# Fitting a helical minibinder to an SRPBCC family protein

The site on this SRPBCC family protein from Bacteroidota mixed two kinds of chemistry. Aromatic and aliphatic side chains from its strands and loops lay alongside a helix rich in glutamate. A binder had to cover the greasy surface without stranding any charged group, its own or the target's, away from water.

Target sequence: MRKSTTQTISISVQYDMVFEYISNPLTQKEWAINFIKDVKKVDNSFIAITPFGEIPLAFKSDKEMGIIDIILGGGEPIPTRLIKNNGGCEYVFTLFQPKEMPDSVWENEGIPGLIEELKALKSILERK

Starting binder sequence: QPNPFEGLDLYDMISFMPALVRLARKLMAKGPDDPEVREELRRVRAIMKELEEAIRRRAREMQ

The binder had 63 residues and two helices, with helix 1 supplying most of the interface. Each variant was made from the incumbent, the best design up to that point, and compared with it. All structures and binding outcomes here were computed predictions, and none was measured.

## The charged rim

With L23->S, predicted affinity was essentially unchanged. The binder's leucine had rested against target E109, which serine hardly reached. Leucine offers nothing to a carboxylate, so this contact was probably worth little. The starting design remained the incumbent.

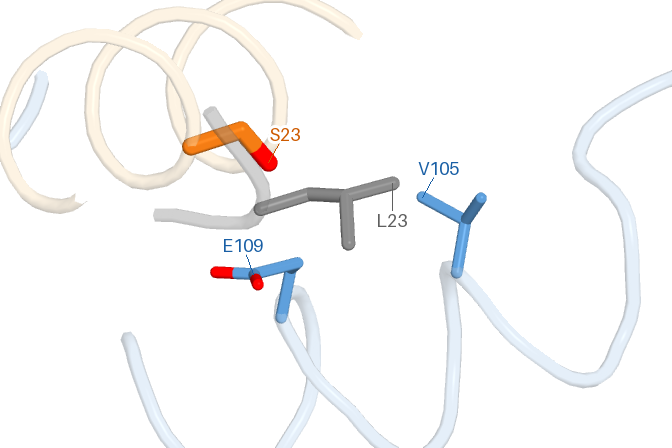
L23->S near target V105 and E109, with the old side chain in gray, the new one in orange and target residues in blue. The close-ups each come from a single predicted structure, whose polar contacts are dashed; the text follows the consensus of the predictions, so the two can differ.

The pair L8->K and Q63->H also came out level by the score. Binder L8 had lain against target K99 and E100; lysine gave up K99 and formed a salt bridge with E100. Neither residue at binder position 63 held a steady contact. The new ion pair brought no evident gain, perhaps because water competed for both charges.

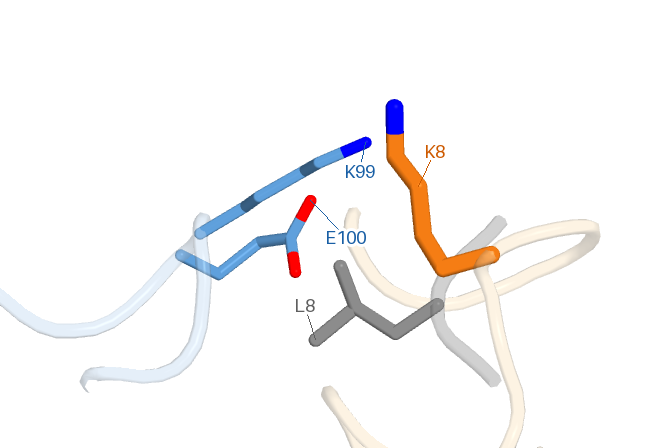
L8->K beside target K99 and E100.

D12->Q left the modelled interaction about as strong as before. The binder's aspartate had formed a salt bridge with target R2, hydrogen-bonded to the backbone of K99 and touched P98. Glutamine kept only P98, and binder Y11 lost its hold on target F96. These polar links looked important, but were apparently dispensable.

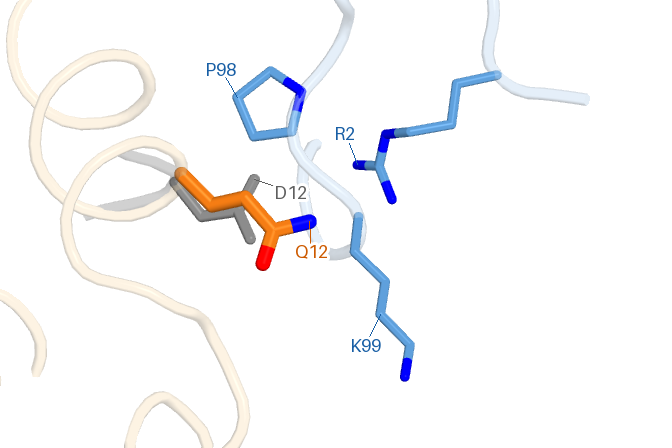
D12->Q with target R2, P98 and K99.

Combining L23->F with R56->E made no appreciable difference to predicted affinity. Phenylalanine met target E109 much as leucine had, while glutamate lost the arginine's glancing contact with target F52 and G53. Binder position 23 had now accepted both a small polar group and a ring, suggesting little selectivity.

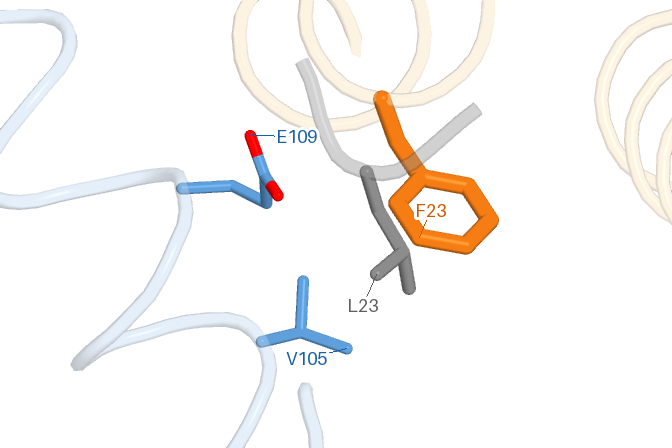
L23->F near target V105 and E109.

## The face of helix 1 and the edge of helix 2

Predicted affinity fell with I14->K and R56->Y. Binder I14 had nestled among target F35, I55 and L72. Lysine kept only L72, adding a hydrogen bond to its backbone, and the tyrosine found no steady partner. The likely cost was bringing a charge into a hydrophobic patch, although the pairing prevented a firm assignment.

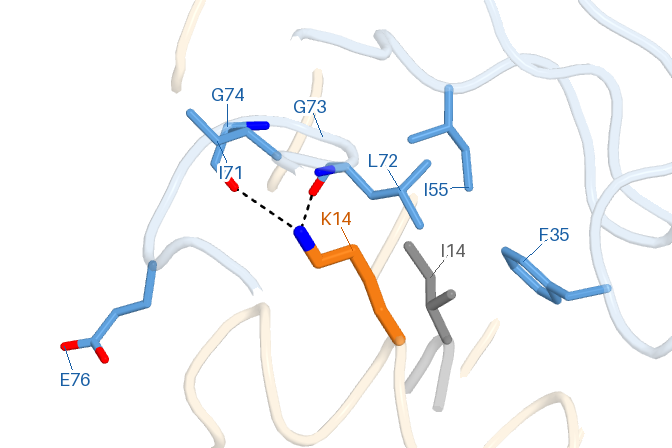
I14->K among target F35, I55, L72 and G73.

A19->E was expected to reduce affinity sharply. The binder's alanine had sat directly against target E109, and the variant could not be docked with confidence. A longer, negative side chain there would plausibly both crowd the target helix and repel its glutamate.

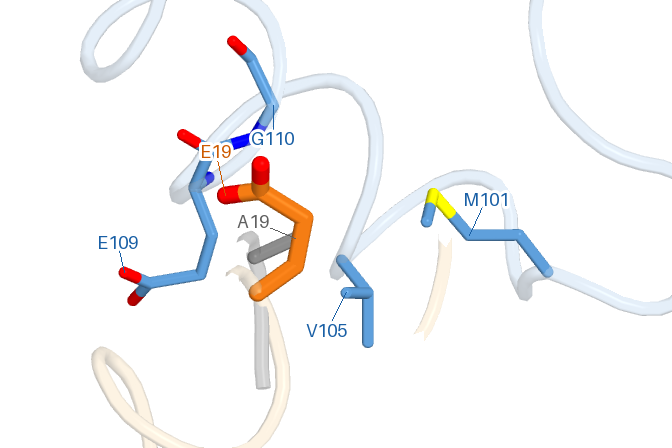
A19->E facing target M101, V105, E109 and G110.

A variant carrying I14->Y and K26->Y scored on a par with the incumbent. Binder Y14 retained target I55 and L72 and exchanged F35 for G73, so an uncharged ring seemed acceptable in this patch. Binder Y26 lost the lysine's salt bridge to target E109, with no net penalty for the pair.

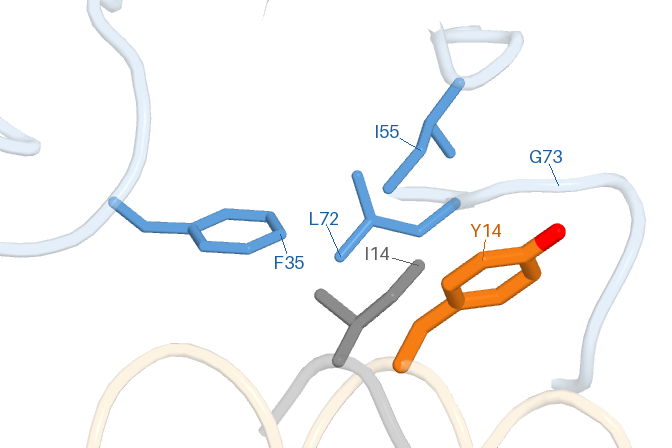
I14->Y with target F35, I55, L72 and G73.

Predicted affinity held steady after R56->H. Where the binder's arginine had merely grazed the target, histidine hydrogen-bonded to the backbone of target F52. A bond at this edge may simply have replaced one to water, and the starting design stayed in place.

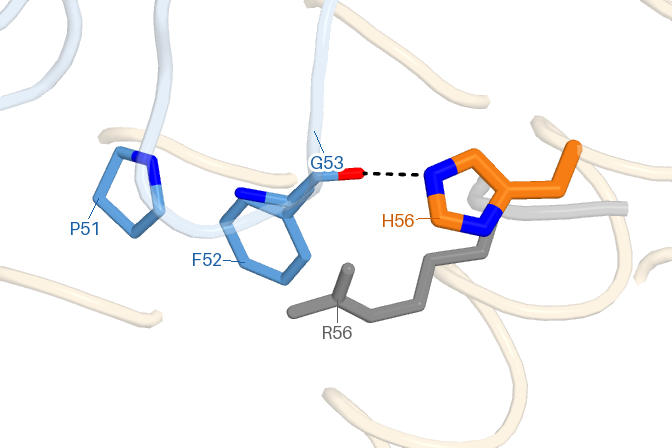
R56->H beside target P51, F52 and G53.

## The target loops around P98 and F52

The modelled interaction got weaker with F16->L and E52->D. Binder F16 had spread across target P98, E100 and M101, whereas leucine reached only M101. Binder D52 still touched target F52, as the glutamate had. That pointed to the lost ring, whose broad face suits proline and methionine, as the more likely cause.

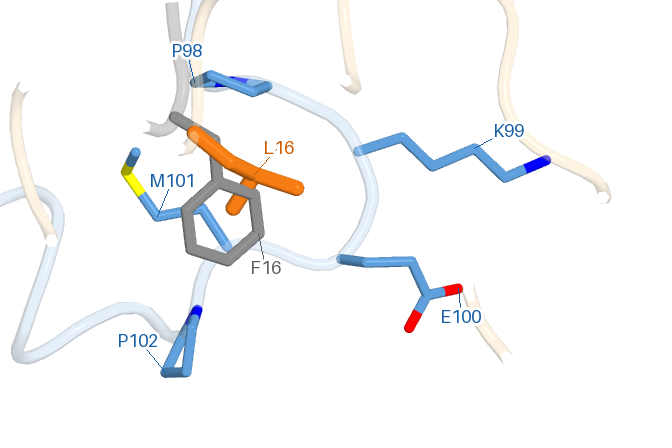
F16->L against the target loop from P98 to P102.

L10->R together with F16->E brought a large fall in predicted affinity. No reliable binding mode emerged, so only the old contacts could guide interpretation. Binder L10 had covered target G73, and F16 the loop around target P98. Both nonpolar residues became charged, and the new glutamate might also have been repelled by target E100.

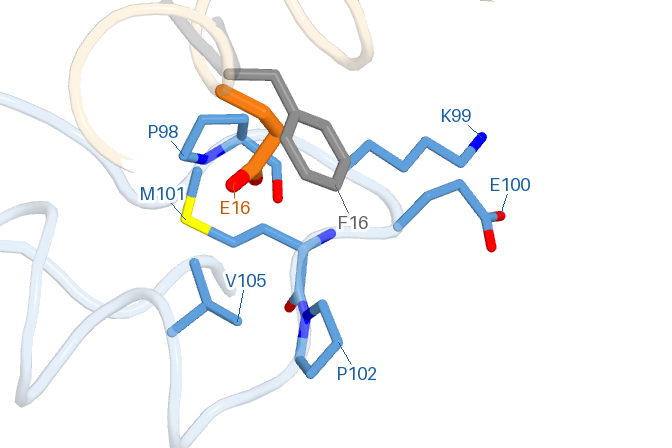
F16->E, with the variant laid onto the earlier design's pose, near target P98, E100 and M101.

R56->Q was neither superior nor inferior by the score. Glutamine brushed target F52 about as lightly as arginine had, reinforcing the impression that binder position 56 contributed little.

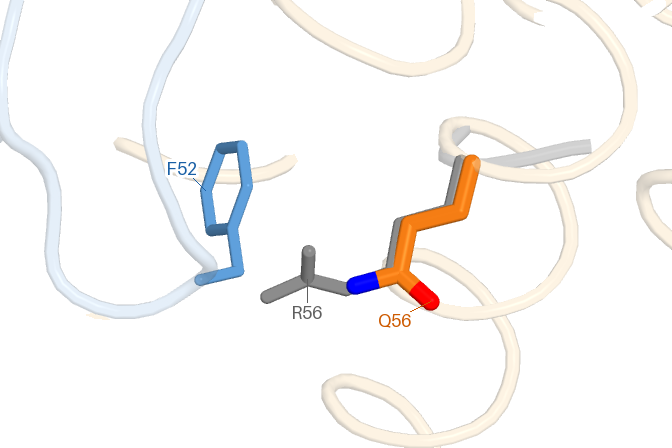
R56->Q beside target F52, with the old binder laid onto the new pose.

The variant with L8->F and F16->V was far inferior by the score, and its placement on the target was uncertain. Binder L8 and F16 had both leaned on the target loop containing E100. Valine is too short to cover the same surface as phenylalanine and is a poorer helix former, though added bulk at position 8 could also have contributed.

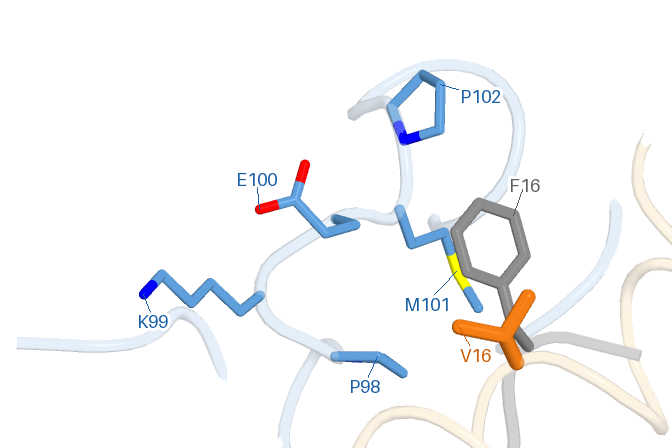
F16->V near target P98, E100 and M101.

## Around target G73, L72 and R2

Predicted affinity rose with L10->I and M62->L, and this variant became the incumbent. Both binder positions touched target G73 before and after, so the contacts did not explain the gain. Glycine leaves its backbone open to close approach, and the reshaped aliphatic groups may have fitted it better, but neither substitution was tested alone.

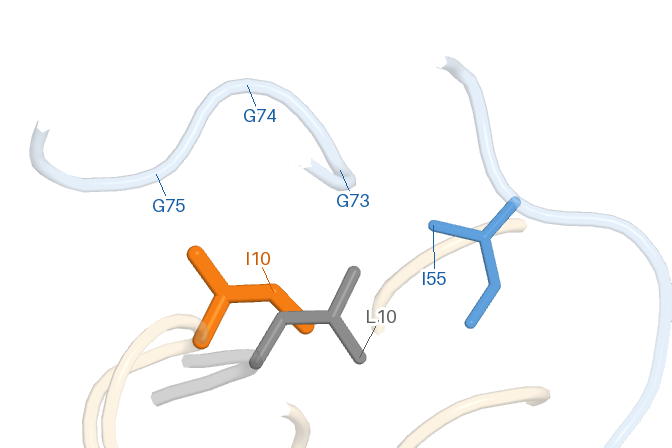
L10->I beside target I55, G73, G74 and G75.

On that background, D12->W with R22->L made the modelled interaction much weaker, leaving no trustworthy pose. Binder R22 had formed salt bridges with target E109 and E116 and a hydrogen bond to the backbone of N108, none of which leucine could make. Since glutamine had been tolerated at binder position 12, losing the bridge to target R2 seemed an insufficient explanation. Tryptophan's bulk, the missing arginine or both were more plausible.

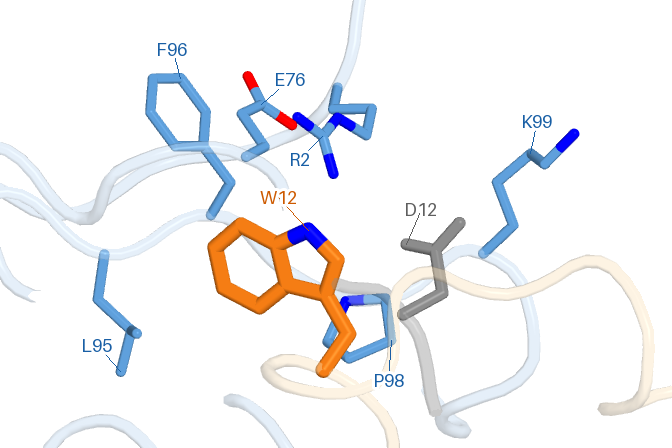
D12->W among target R2, F96, P98 and K99.

The single substitution I14->M was expected to enhance affinity, and it was carried forward. Of the isoleucine's target partners, F35, I55 and L72, methionine kept only L72, while binder F5 picked up target E100. The contacts offered no clear reason for the improvement. An unbranched, flexible, uncharged side chain may have let the helix settle more comfortably.

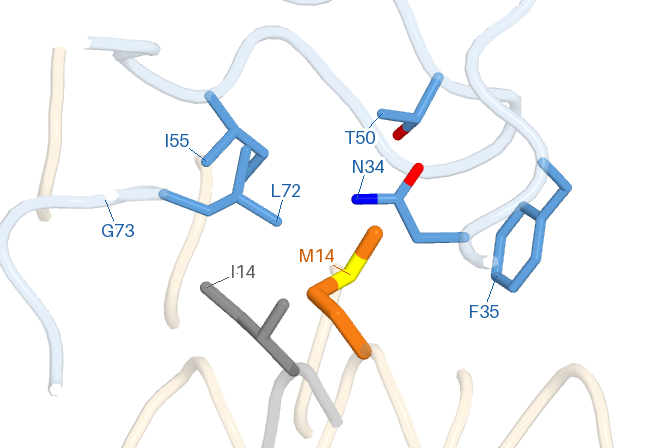
I14->M near target F35, T50, I55 and L72.

## The first turns of helix 1 and the preceding loop

Y11->A with S15->F proved superior by the score and became the incumbent. Binder Y11 had contacted target E76, I78, L95 and F96, hydrogen-bonding to the F96 backbone; alanine touched L72 and I78 instead. One turn along, serine had scarcely reached the target, but F15 engaged target L95, P98, M101, W106 and G110. Binder I10 also gained target I55 and L72, although D12 let go of target K99.

In effect, the aromatic bulk had moved to where it could fill a largely hydrophobic hollow. Shrinking position 11 may have made room for it or let the helix sit closer, but the two contributions were not separated.

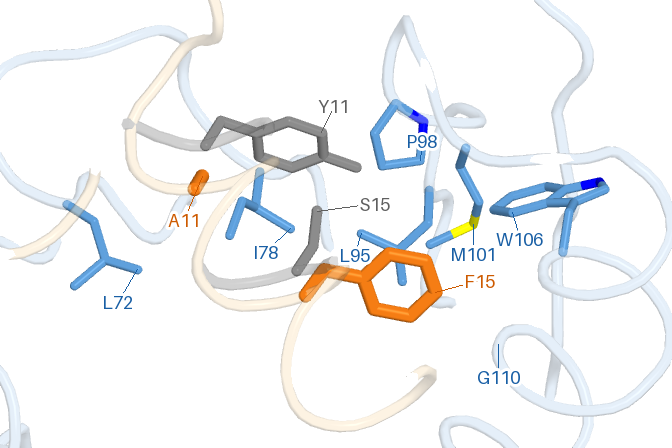
S15->F and Y11->A with target L72, I78, L95, P98, M101 and W106.

When F15->M was combined with F16->L, predicted affinity fell. Binder M15 retained only target L95 and L16 only target M101, while binder A11 drew away from target L72 and I78. Both replacements were hydrophobic, so greasiness alone appeared insufficient. The breadth of one or both rings probably mattered.

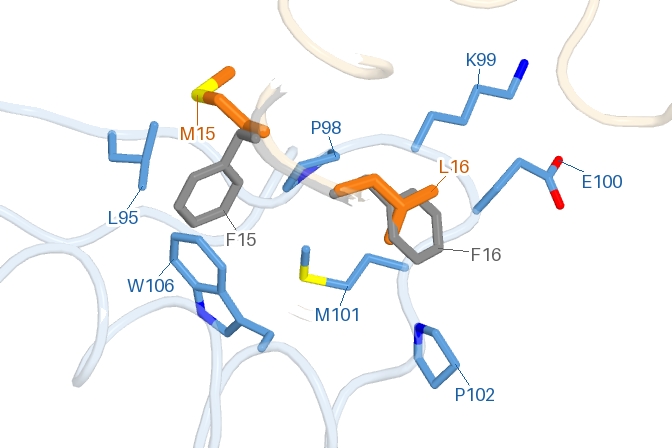
F15->M and F16->L with target L95, P98, M101, P102 and W106.

F5->I with L8->K was expected to reduce affinity greatly. Binder F5 had rested on target E100, but isoleucine made no lasting contact, and lysine only skimmed target K99 and E100. Binder A11 also lost target I78, and F15 lost target P98, suggesting that the disturbance spread into the helix. L8->K had been tolerated earlier, which cast suspicion on F5->I, although the background had since changed.

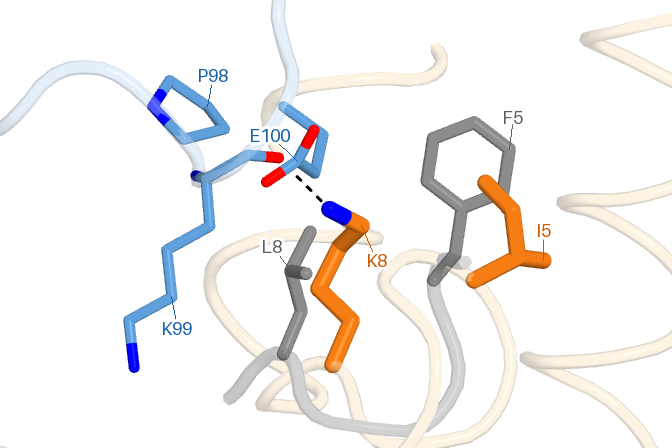
L8->K and F5->I beside target P98, K99 and E100.

## What this target wants from a binder

The best design overall carried L10->I, Y11->A, I14->M, S15->F and M62->L. It was far superior to the start by the score, and its interface was predicted with confidence.

Final binder sequence: QPNPFEGLDIADMMFFMPALVRLARKLMAKGPDDPEVREELRRVRAIMKELEEAIRRRARELQ

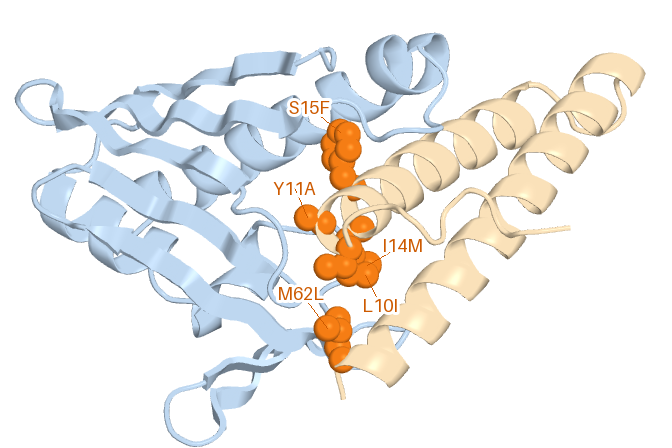
The final complex, with the target in pale blue, the binder in pale orange and the side chains that differ from the start as orange spheres.

The predictions favored a nonpolar face on helix 1, centered on adjacent aromatic rings. Binder F15 filled the hollow by target L95 and W106, with a small alanine at position 11, while F16 covered the target loop around P98 and M101. Every variant that replaced F16 had lower predicted affinity, though each also carried another substitution. Methionine was preferred at binder position 14, where it ended up against target T50, F52 and I55. Aliphatic I10 and L62 together suited the surface at target G73.

Toward the acidic target helix, the predictions favored keeping binder A19 small and uncharged and, less certainly, retaining R22 opposite target E109 and E116. The binder loop containing F5 and L8 also seemed best preserved. Binder positions 23 and 56 were permissive, and extra polar bonds at the rim earned no evident reward. The things to avoid were glutamate at binder position 19 and, judging from paired substitutions, charges at positions 10, 14 and 16, great bulk at 12, and smaller side chains in place of the aromatic rings.